# Fitting a minibinder to the ribonuclease VapC

How can a small protein cover a nonpolar patch while also satisfying the backbone groups and charged side chains around it? This site on the ribonuclease VapC from Hyphomicrobiales poses that problem, with methionines, valines and alanines on its helices, a proline-rich loop alongside, and several arginines.

Target sequence: MIVLDTDVLSELMKPPALVSGAVVSWFARVRPEAAFTTTITVAEIRSGLAFMPDGRRKEEKTAMFERVLAAAFGPRILPFDLAAAASYASIVAARRREGLGGKPLDHLIAAIAQAAGMMVATRNLRDFSGCGVAVVDPWTD

Starting binder, a helical design of 63 residues: SYREEIFKKILEIAESENPVEKFEELLKEVESSDDFENEEEKDWVSVVVQIYLWYAKDKEKKQ

Computed backbone of the complex, before any changes:
């Protein structure tokens, strides 16, 4: 069971001429029922789409992303719930004690994954280290 | 696995000269295939091929 962070999911949705072959090959090895994402990643990607200029391209990319959510993930979109909130508090406290910074949204994703007992697929190993989750880097794995 | 074979074809088509036609052919192959373990896997792979087909068509519109 593995949670795809925002960068991993976004990579898979790049033009085929630009997408990392390593990430595509890694993703091909993941069983569909083992792949998860989070409402945090959904919010980040939807925000990026909302910043696009209004028009046909924005509408088509938005529809394509919503189809990915429904067809590829379905029930495997994890929310930030109370268990994740407890995990988040522990993560932030531990990182503060070690003088580590990082992106709050990445720590929210880590908290969701920790509370669910799942790994995280991410390129940002530094931001997820010390968060009490096992990590995999699809670009080098 | 059959899923891995299709993803390998995606990477090959991405580097080819006629990607739209080749992605359209691949999508037909995927949609008609009985070689997936279940319908969820088939839907998963189909959506990925459709994403790359969309990008290939979008690139042609710039011409």
């Amino acid at each position: 069971m593995i949670v795809l962070d925002t960068d991993v999911l976004s990579e898979l949705m790049k033009p085929p001429a630009l997408v990392s072959g390593a990430v595509v090959s890694w993703f091909a090895r993941v069983r569909p029922e083992a792949a998860f994402t989070t409402t945090i990643t959904v919010a980040e990607i939807r925000s990026g789409l909302a910043f696009m200029p209004d028009g046909r391209r924005k509408e088509e990319k938005t529809a394509m992303f919503e189809r990915v959510l429904a067809a590829a993930f379905g029930p495997r979109i994890l929310p930030f719930d109370l268990a994740a909130a407890a995990s988040y508090a522990s993560i932030v406290a531990a990182r503060r004690r070690e003088g580590l910074g990082g992106k709050p949204l990445d720590h929210l994703i880590a908290a969701i994954a920790q509370a669910a007992g799942m790994m995280v697929a991410t390129r940002n190993l530094r931001d997820f280290s010390g968060c009490g989750v096992a990590v995999v880097d699809p670009w080098t794995d | 696995s059959y899923r891995e074979e299709i993803f390998k074809k995606i990477l090959e088509i991405a580097e080819s000269e006629n990607p739209v036609e080749k992605f359209e052919e691949l999508l037909k192959e995927v949609e008609s295939s009985d070689d997936f373990e279940n319908e969820e896997e088939k839907d998963w792979v189909s959506v990925v091929v459709q994403i790359y087909l969309w990008y290939a068509k979008d690139k042609e519109k710039k011409q």

Every structure and outcome here reflects a computer model's reading of the interface, and none comes from an experiment. Each step mutates the parent, meaning the best design so far.

## Step 1: Position 3

Problem: In the binder's first helix, Arg3 hydrogen-bonds to the backbone of target Ala28 and rests on target Pro32. What happens with glutamate in place of Arg3?

Solution: The predicted loss is large, and the parent stays. The model no longer places the binder confidently. Glutamate cannot donate a hydrogen bond to a backbone carbonyl, which may be why.

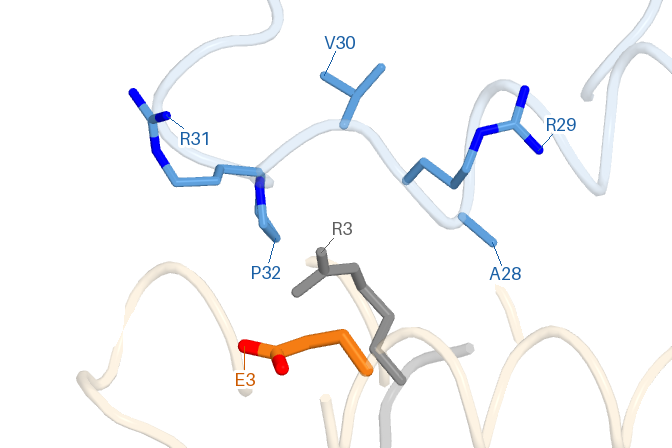
Glutamate (orange) in place of Arg3 (gray), with target residues including Ala28 and Pro32 in blue. In every panel, a dashed line is a polar contact in that particular model; the text goes by what most predictions agree on, which may be fewer bonds.

## Step 2: Position 7

Problem: Phe7, one turn along, lies against target Phe27 and Ala28. How does valine in place of Phe7 fare?

Solution: It brings a large predicted loss and is dropped. No reliable binding arrangement emerges, perhaps because valine is too short to fill the ring's space.

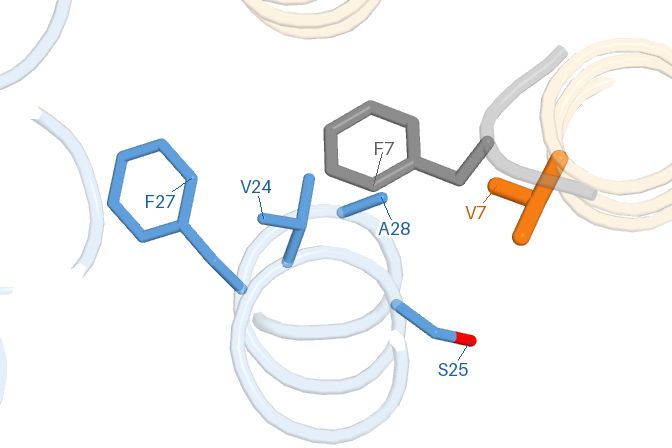
Valine in place of Phe7, beside target Phe27 and Ala28.

## Step 3: Position 44

Problem: In the binder's third helix, Trp44 covers target Phe27, Pro32, Ala35 and Ala72. What follows from glutamine in place of Trp44?

Solution: A large predicted gain makes this the parent. Glutamine keeps those contacts except Ala35. Binder Arg3 adds a hydrogen bond to the target's Phe27 backbone and contact with its Ala28, while binder Val47 reaches target Ala71. The bulky indole may have kept its neighbours from settling.

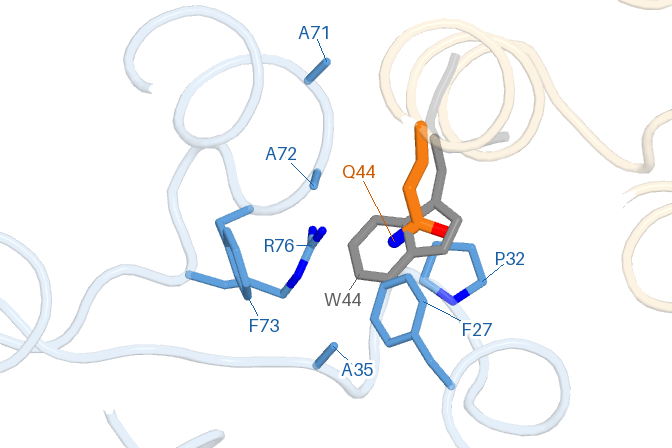
Glutamine in place of Trp44, among target Phe27, Pro32, Ala35 and Ala72.

## Step 4: Position 58

Problem: Late in the third helix, Asp58 forms a salt bridge with target Arg57. What does leucine in place of Asp58 do?

Solution: It causes a large predicted loss, so aspartate stays. Leucine only grazes that arginine, and binder Trp54 loses contact with target Arg57 and Met64. The charge pair probably secures this end of the helix.

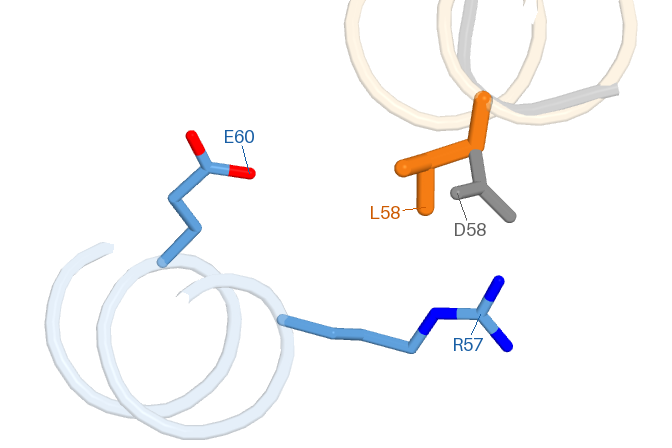
Leucine in place of Asp58, near target Arg57 and Glu60.

## Step 5: Position 55

Problem: Third-helix Tyr55 lies along target Met13, Lys14, Pro15 and Pro16, hydrogen-bonding to the methionine's backbone. What about histidine in place of Tyr55?

Solution: This is a predicted gain, and it is carried forward. Histidine keeps the hydrogen bond and loop contacts, though it stops packing against target Met13. The smaller ring may make that bond with less crowding.

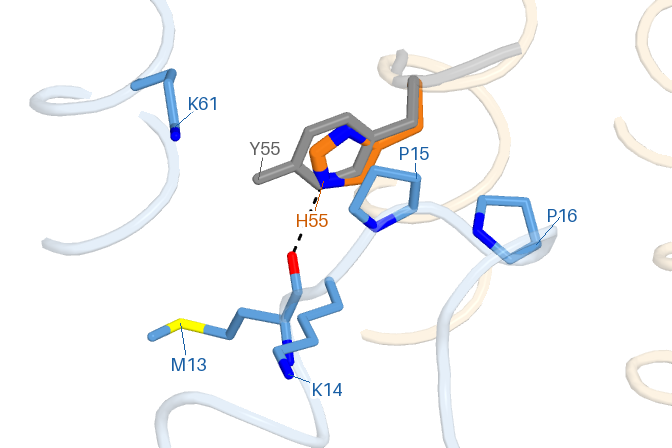
Histidine in place of Tyr55, alongside target Met13 through Pro16.

## Step 6: Position 43

Problem: Early in the third helix, Asp43 just brushes target Ala71. How does phenylalanine in place of Asp43 compare?

Solution: The parent stands, as the result is a predicted loss. The ring does settle against target Ala71, so the contacts leave the outcome unexplained.

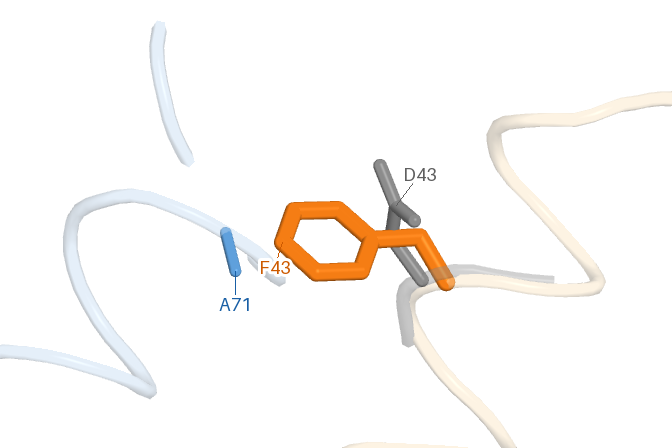
Phenylalanine in place of Asp43, near target Ala71.

## Step 7: Position 4

Problem: First-helix Glu4 leans on target Ala28. What should we expect from aspartate in place of Glu4?

Solution: A large predicted loss follows, and glutamate is retained. The binder's placement becomes uncertain. Since charge is unchanged, aspartate's shorter reach or weaker helix preference may be responsible.

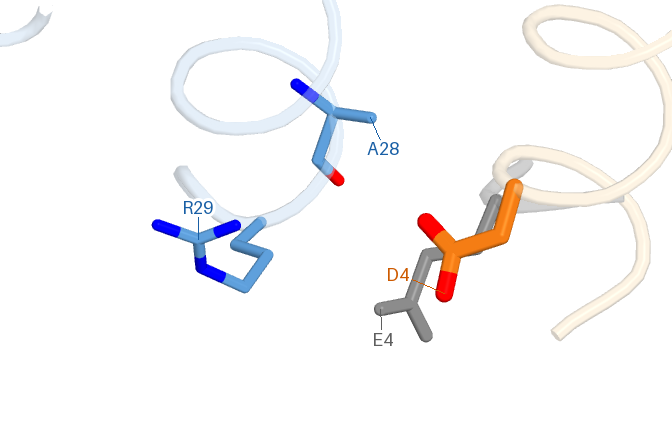
Aspartate in place of Glu4, beside target Ala28 and Arg29.

## Step 8: Positions 20, 51 and 61

Problem: Third-helix Ile51 touches target Met13, Met64 and Val68, whereas binder Val20 (second helix) and Lys61 (third) have no lasting target contact. What comes of threonine in place of Val20, valine in place of Ile51 and glutamate in place of Lys61?

Solution: Together they yield a predicted gain and become the parent. Val51 keeps both methionines but leaves target Val68, and binder Gln50 gains contact with target Met64. Thr20 and Glu61 remain unengaged. No single mutation can take the credit.

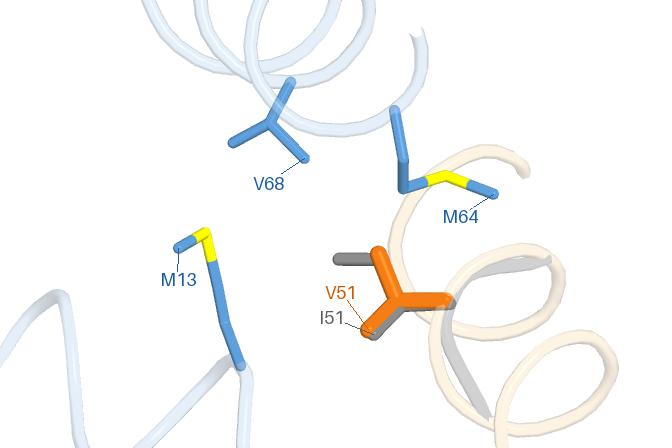
Valine in place of Ile51, among target Met13, Met64 and Val68.

## Step 9: Position 62

Problem: Near the binder's C-terminus, Lys62 sits close to another positive charge, target Arg57. What is the effect of alanine in place of Lys62?

Solution: The prediction is essentially unchanged, and the parent stays. Alanine makes no persistent contact, suggesting that any repulsion it removes is minor.

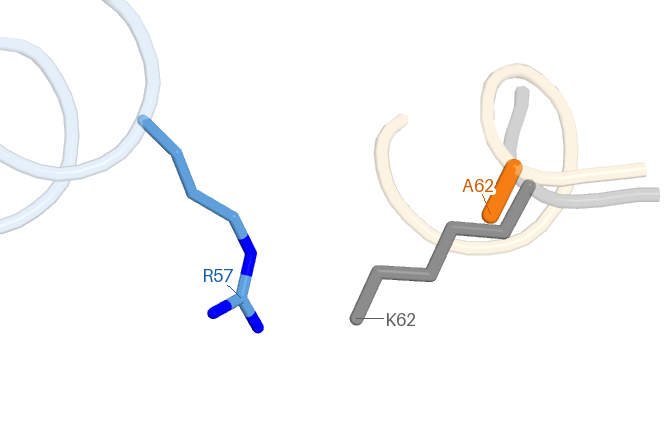
Alanine in place of Lys62, shown with target Arg57.

## Step 10: Positions 30, 50 and 54

Problem: In the third helix, Gln50 touches target Met64, while Trp54 contacts target Arg57, Glu60, Lys61 and Met64 and hydrogen-bonds to that glutamate. Binder Val30, in the second helix, has no regular target partner. What happens with alanine in place of Val30, glutamate in place of Gln50 and phenylalanine in place of Trp54?

Solution: The set gives a predicted loss and is discarded. Glu50 forms a salt bridge with target Arg67, binder Gln44 and Val47 add contacts with target Ala72, and Ala30 stays uninvolved. Phe54, however, lacks the hydrogen bond and the contact with target Arg57. That could outweigh the additions, although the mutations' effects are not separated.

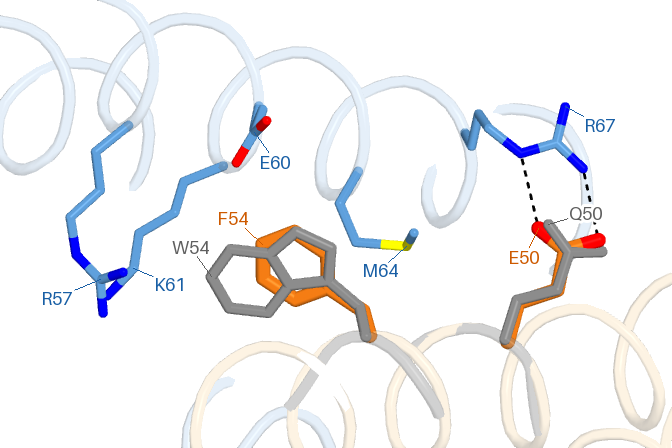
Phenylalanine in place of Trp54 and glutamate in place of Gln50, with target Glu60, Met64 and Arg67.

## Step 11: Position 43

Problem: Asp43 has only a glancing contact with target Ala71. What does reversing its charge, with lysine in place of Asp43, bring?

Solution: It brings no appreciable predicted change, so aspartate remains. Lysine also just skims the alanine, and charge here seems unimportant.

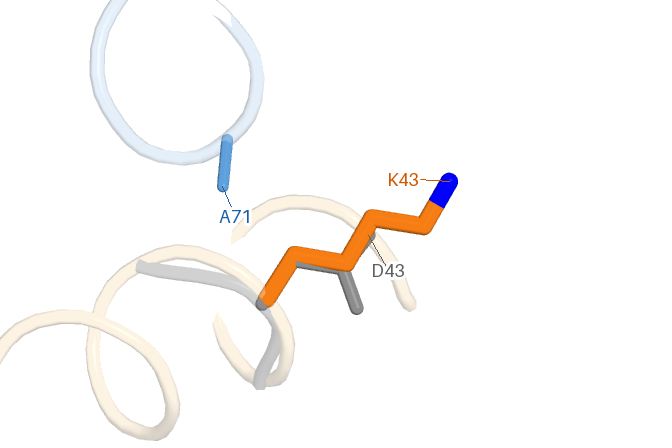
Lysine in place of Asp43, near target Ala71.

## Step 12: Position 55

Problem: His55 hydrogen-bonds to the backbone of target Met13 and lines the target's Lys14, Pro15 and Pro16. How does leucine in place of His55 fare?

Solution: A predicted loss leaves histidine in place. Leucine touches target Met13, Lys14 and Pro15, and binder Val51 loses that methionine. Unlike histidine and tyrosine, leucine's side chain cannot make the hydrogen bond, a likely cost.

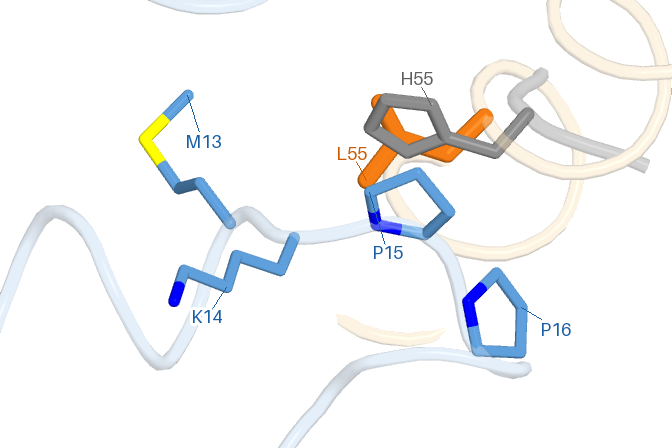
Leucine in place of His55, alongside target Met13 through Pro16.

## Step 13: Positions 38, 46 and 50

Problem: Binder Asn38 (in a loop) and Ser46 (third helix) lack stable target contacts, while Gln50 meets target Met64. What follows from serine in place of Asn38, isoleucine in place of Ser46 and glutamate in place of Gln50?

Solution: The prediction holds about level, and none is kept. Ser38 stays unengaged and Ile46 grazes target Arg67. Glu50 retains the methionine and pairs with that arginine, but this salt bridge apparently adds little or is offset.

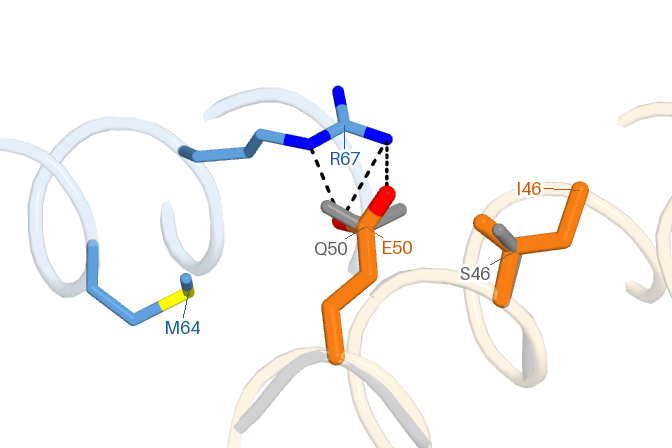
Glutamate in place of Gln50 and isoleucine in place of Ser46, near target Met64 and Arg67.

## Step 14: Position 44

Problem: Gln44 sits against target Phe27, Pro32 and Ala72. What about tyrosine in place of Gln44?

Solution: The outcome is a predicted loss, and glutamine stays. Tyrosine touches the same residues, but binder Arg3 loses its hydrogen bond to target Phe27 and its packing against target Ala28. As with tryptophan, aromatic bulk seems to hinder the arginine.

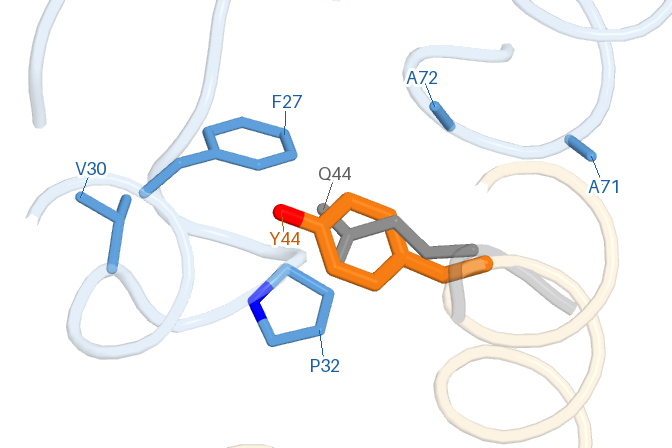
Tyrosine in place of Gln44, among target Phe27, Pro32 and Ala72.

## Step 15: Position 11

Problem: First-helix Leu11 rests on target Val24. How does lysine in place of Leu11 compare?

Solution: The two are roughly tied in the prediction, and leucine stays. Lysine hydrogen-bonds to the target backbone at Pro16, Ala17 and Val19 and touches target Gly21, while binder Tyr52 gains target Val19. The cost of taking lysine's charge out of water may cancel these additions.

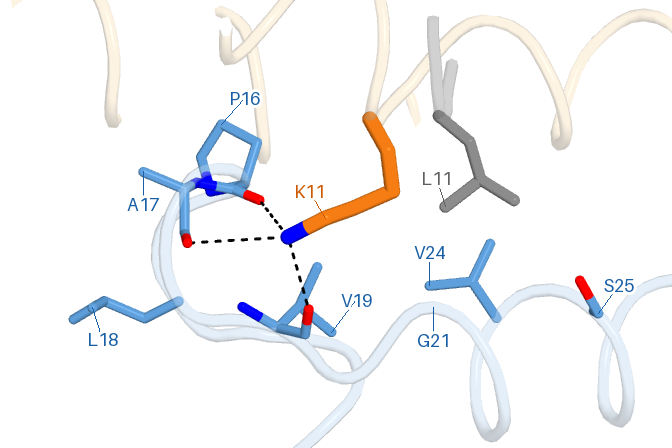
Lysine in place of Leu11, with target Pro16, Ala17, Val19, Gly21 and Val24.

## Step 16: Position 44

Problem: Gln44 meets target Phe27, Pro32 and Ala72 with a neutral side chain. What happens with glutamate in place of Gln44?

Solution: Little predicted difference appears, so the parent continues. Glutamate keeps these contacts, though binder Glu41 leaves target Pro32. Size seems to matter more here than charge.

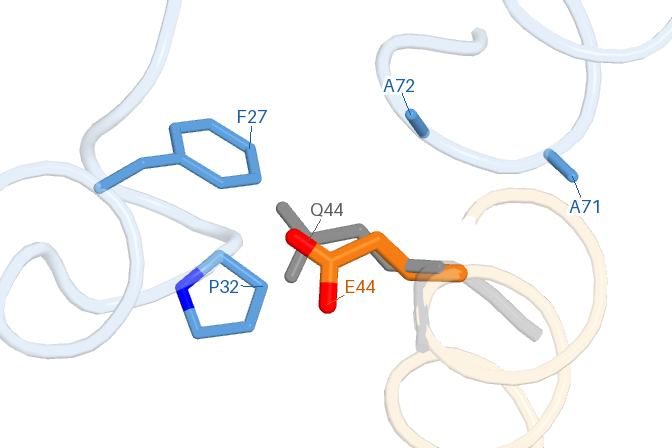
Glutamate in place of Gln44, among target Phe27, Pro32 and Ala72.

## Step 17: Positions 23, 47 and 58

Problem: Second-helix Phe23 touches target Pro16, third-helix Val47 meets target Arg67, Val68 and Ala71, and Asp58 pairs with target Arg57. What comes of tyrosine in place of Phe23, glutamine in place of Val47 and glutamine in place of Asp58?

Solution: The combination is a predicted loss and is set aside. Tyr23 and Gln47 keep the same partners, while Gln58 trades the salt bridge for a hydrogen bond to target Glu60. Binder Leu11 gains target Gly21, and binder Gln50 loses target Met64. Step 4 makes the missing salt bridge a plausible cause, though it is not isolated here.

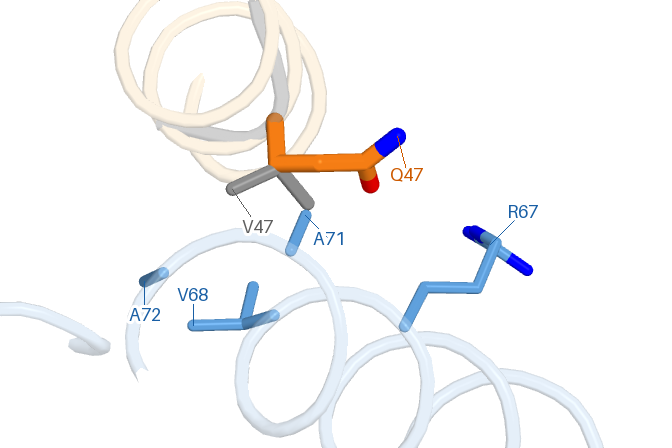
Glutamine in place of Val47, beside target Arg67, Val68 and Ala71.

## What this target wants

The best design carries Thr20, Gln44, Val51, His55 and Glu61 from steps 3, 5 and 8. It shows a large predicted gain over the start, with a confidently modelled interface.

Final sequence: SYREEIFKKILEIAESENPTEKFEELLKEVESSDDFENEEEKDQVSVVVQVYLWHAKDKEEKQ

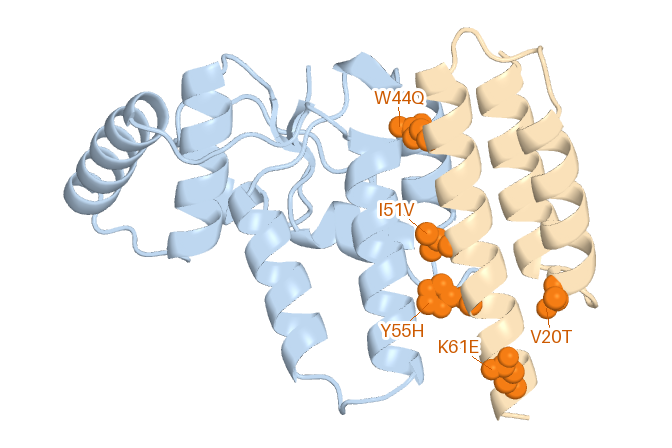
The final complex, with the target pale blue, the binder pale orange and side chains that differ from the start as orange spheres.

In the binder's first helix, the predictions favor arginine at position 3 to bond with the target backbone, glutamate over aspartate at 4, and phenylalanine at 7 against target Phe27 and Ala28.

Along the third helix, they favor a slender glutamine or glutamate at 44, a compact hydrogen-bonding histidine at 55, and aspartate at 58 facing target Arg57. Valines at 47 and 51 and tryptophan at 54 cover the surface between, although the evidence for these comes only from combined mutations.

The predictions argue against aromatic bulk at 43 or 44, a small side chain at 7, and giving up the polar interactions at 3, 55 or 58. Extra contacts, such as those modelled at 11 and 50, do not by themselves promise stronger predicted binding.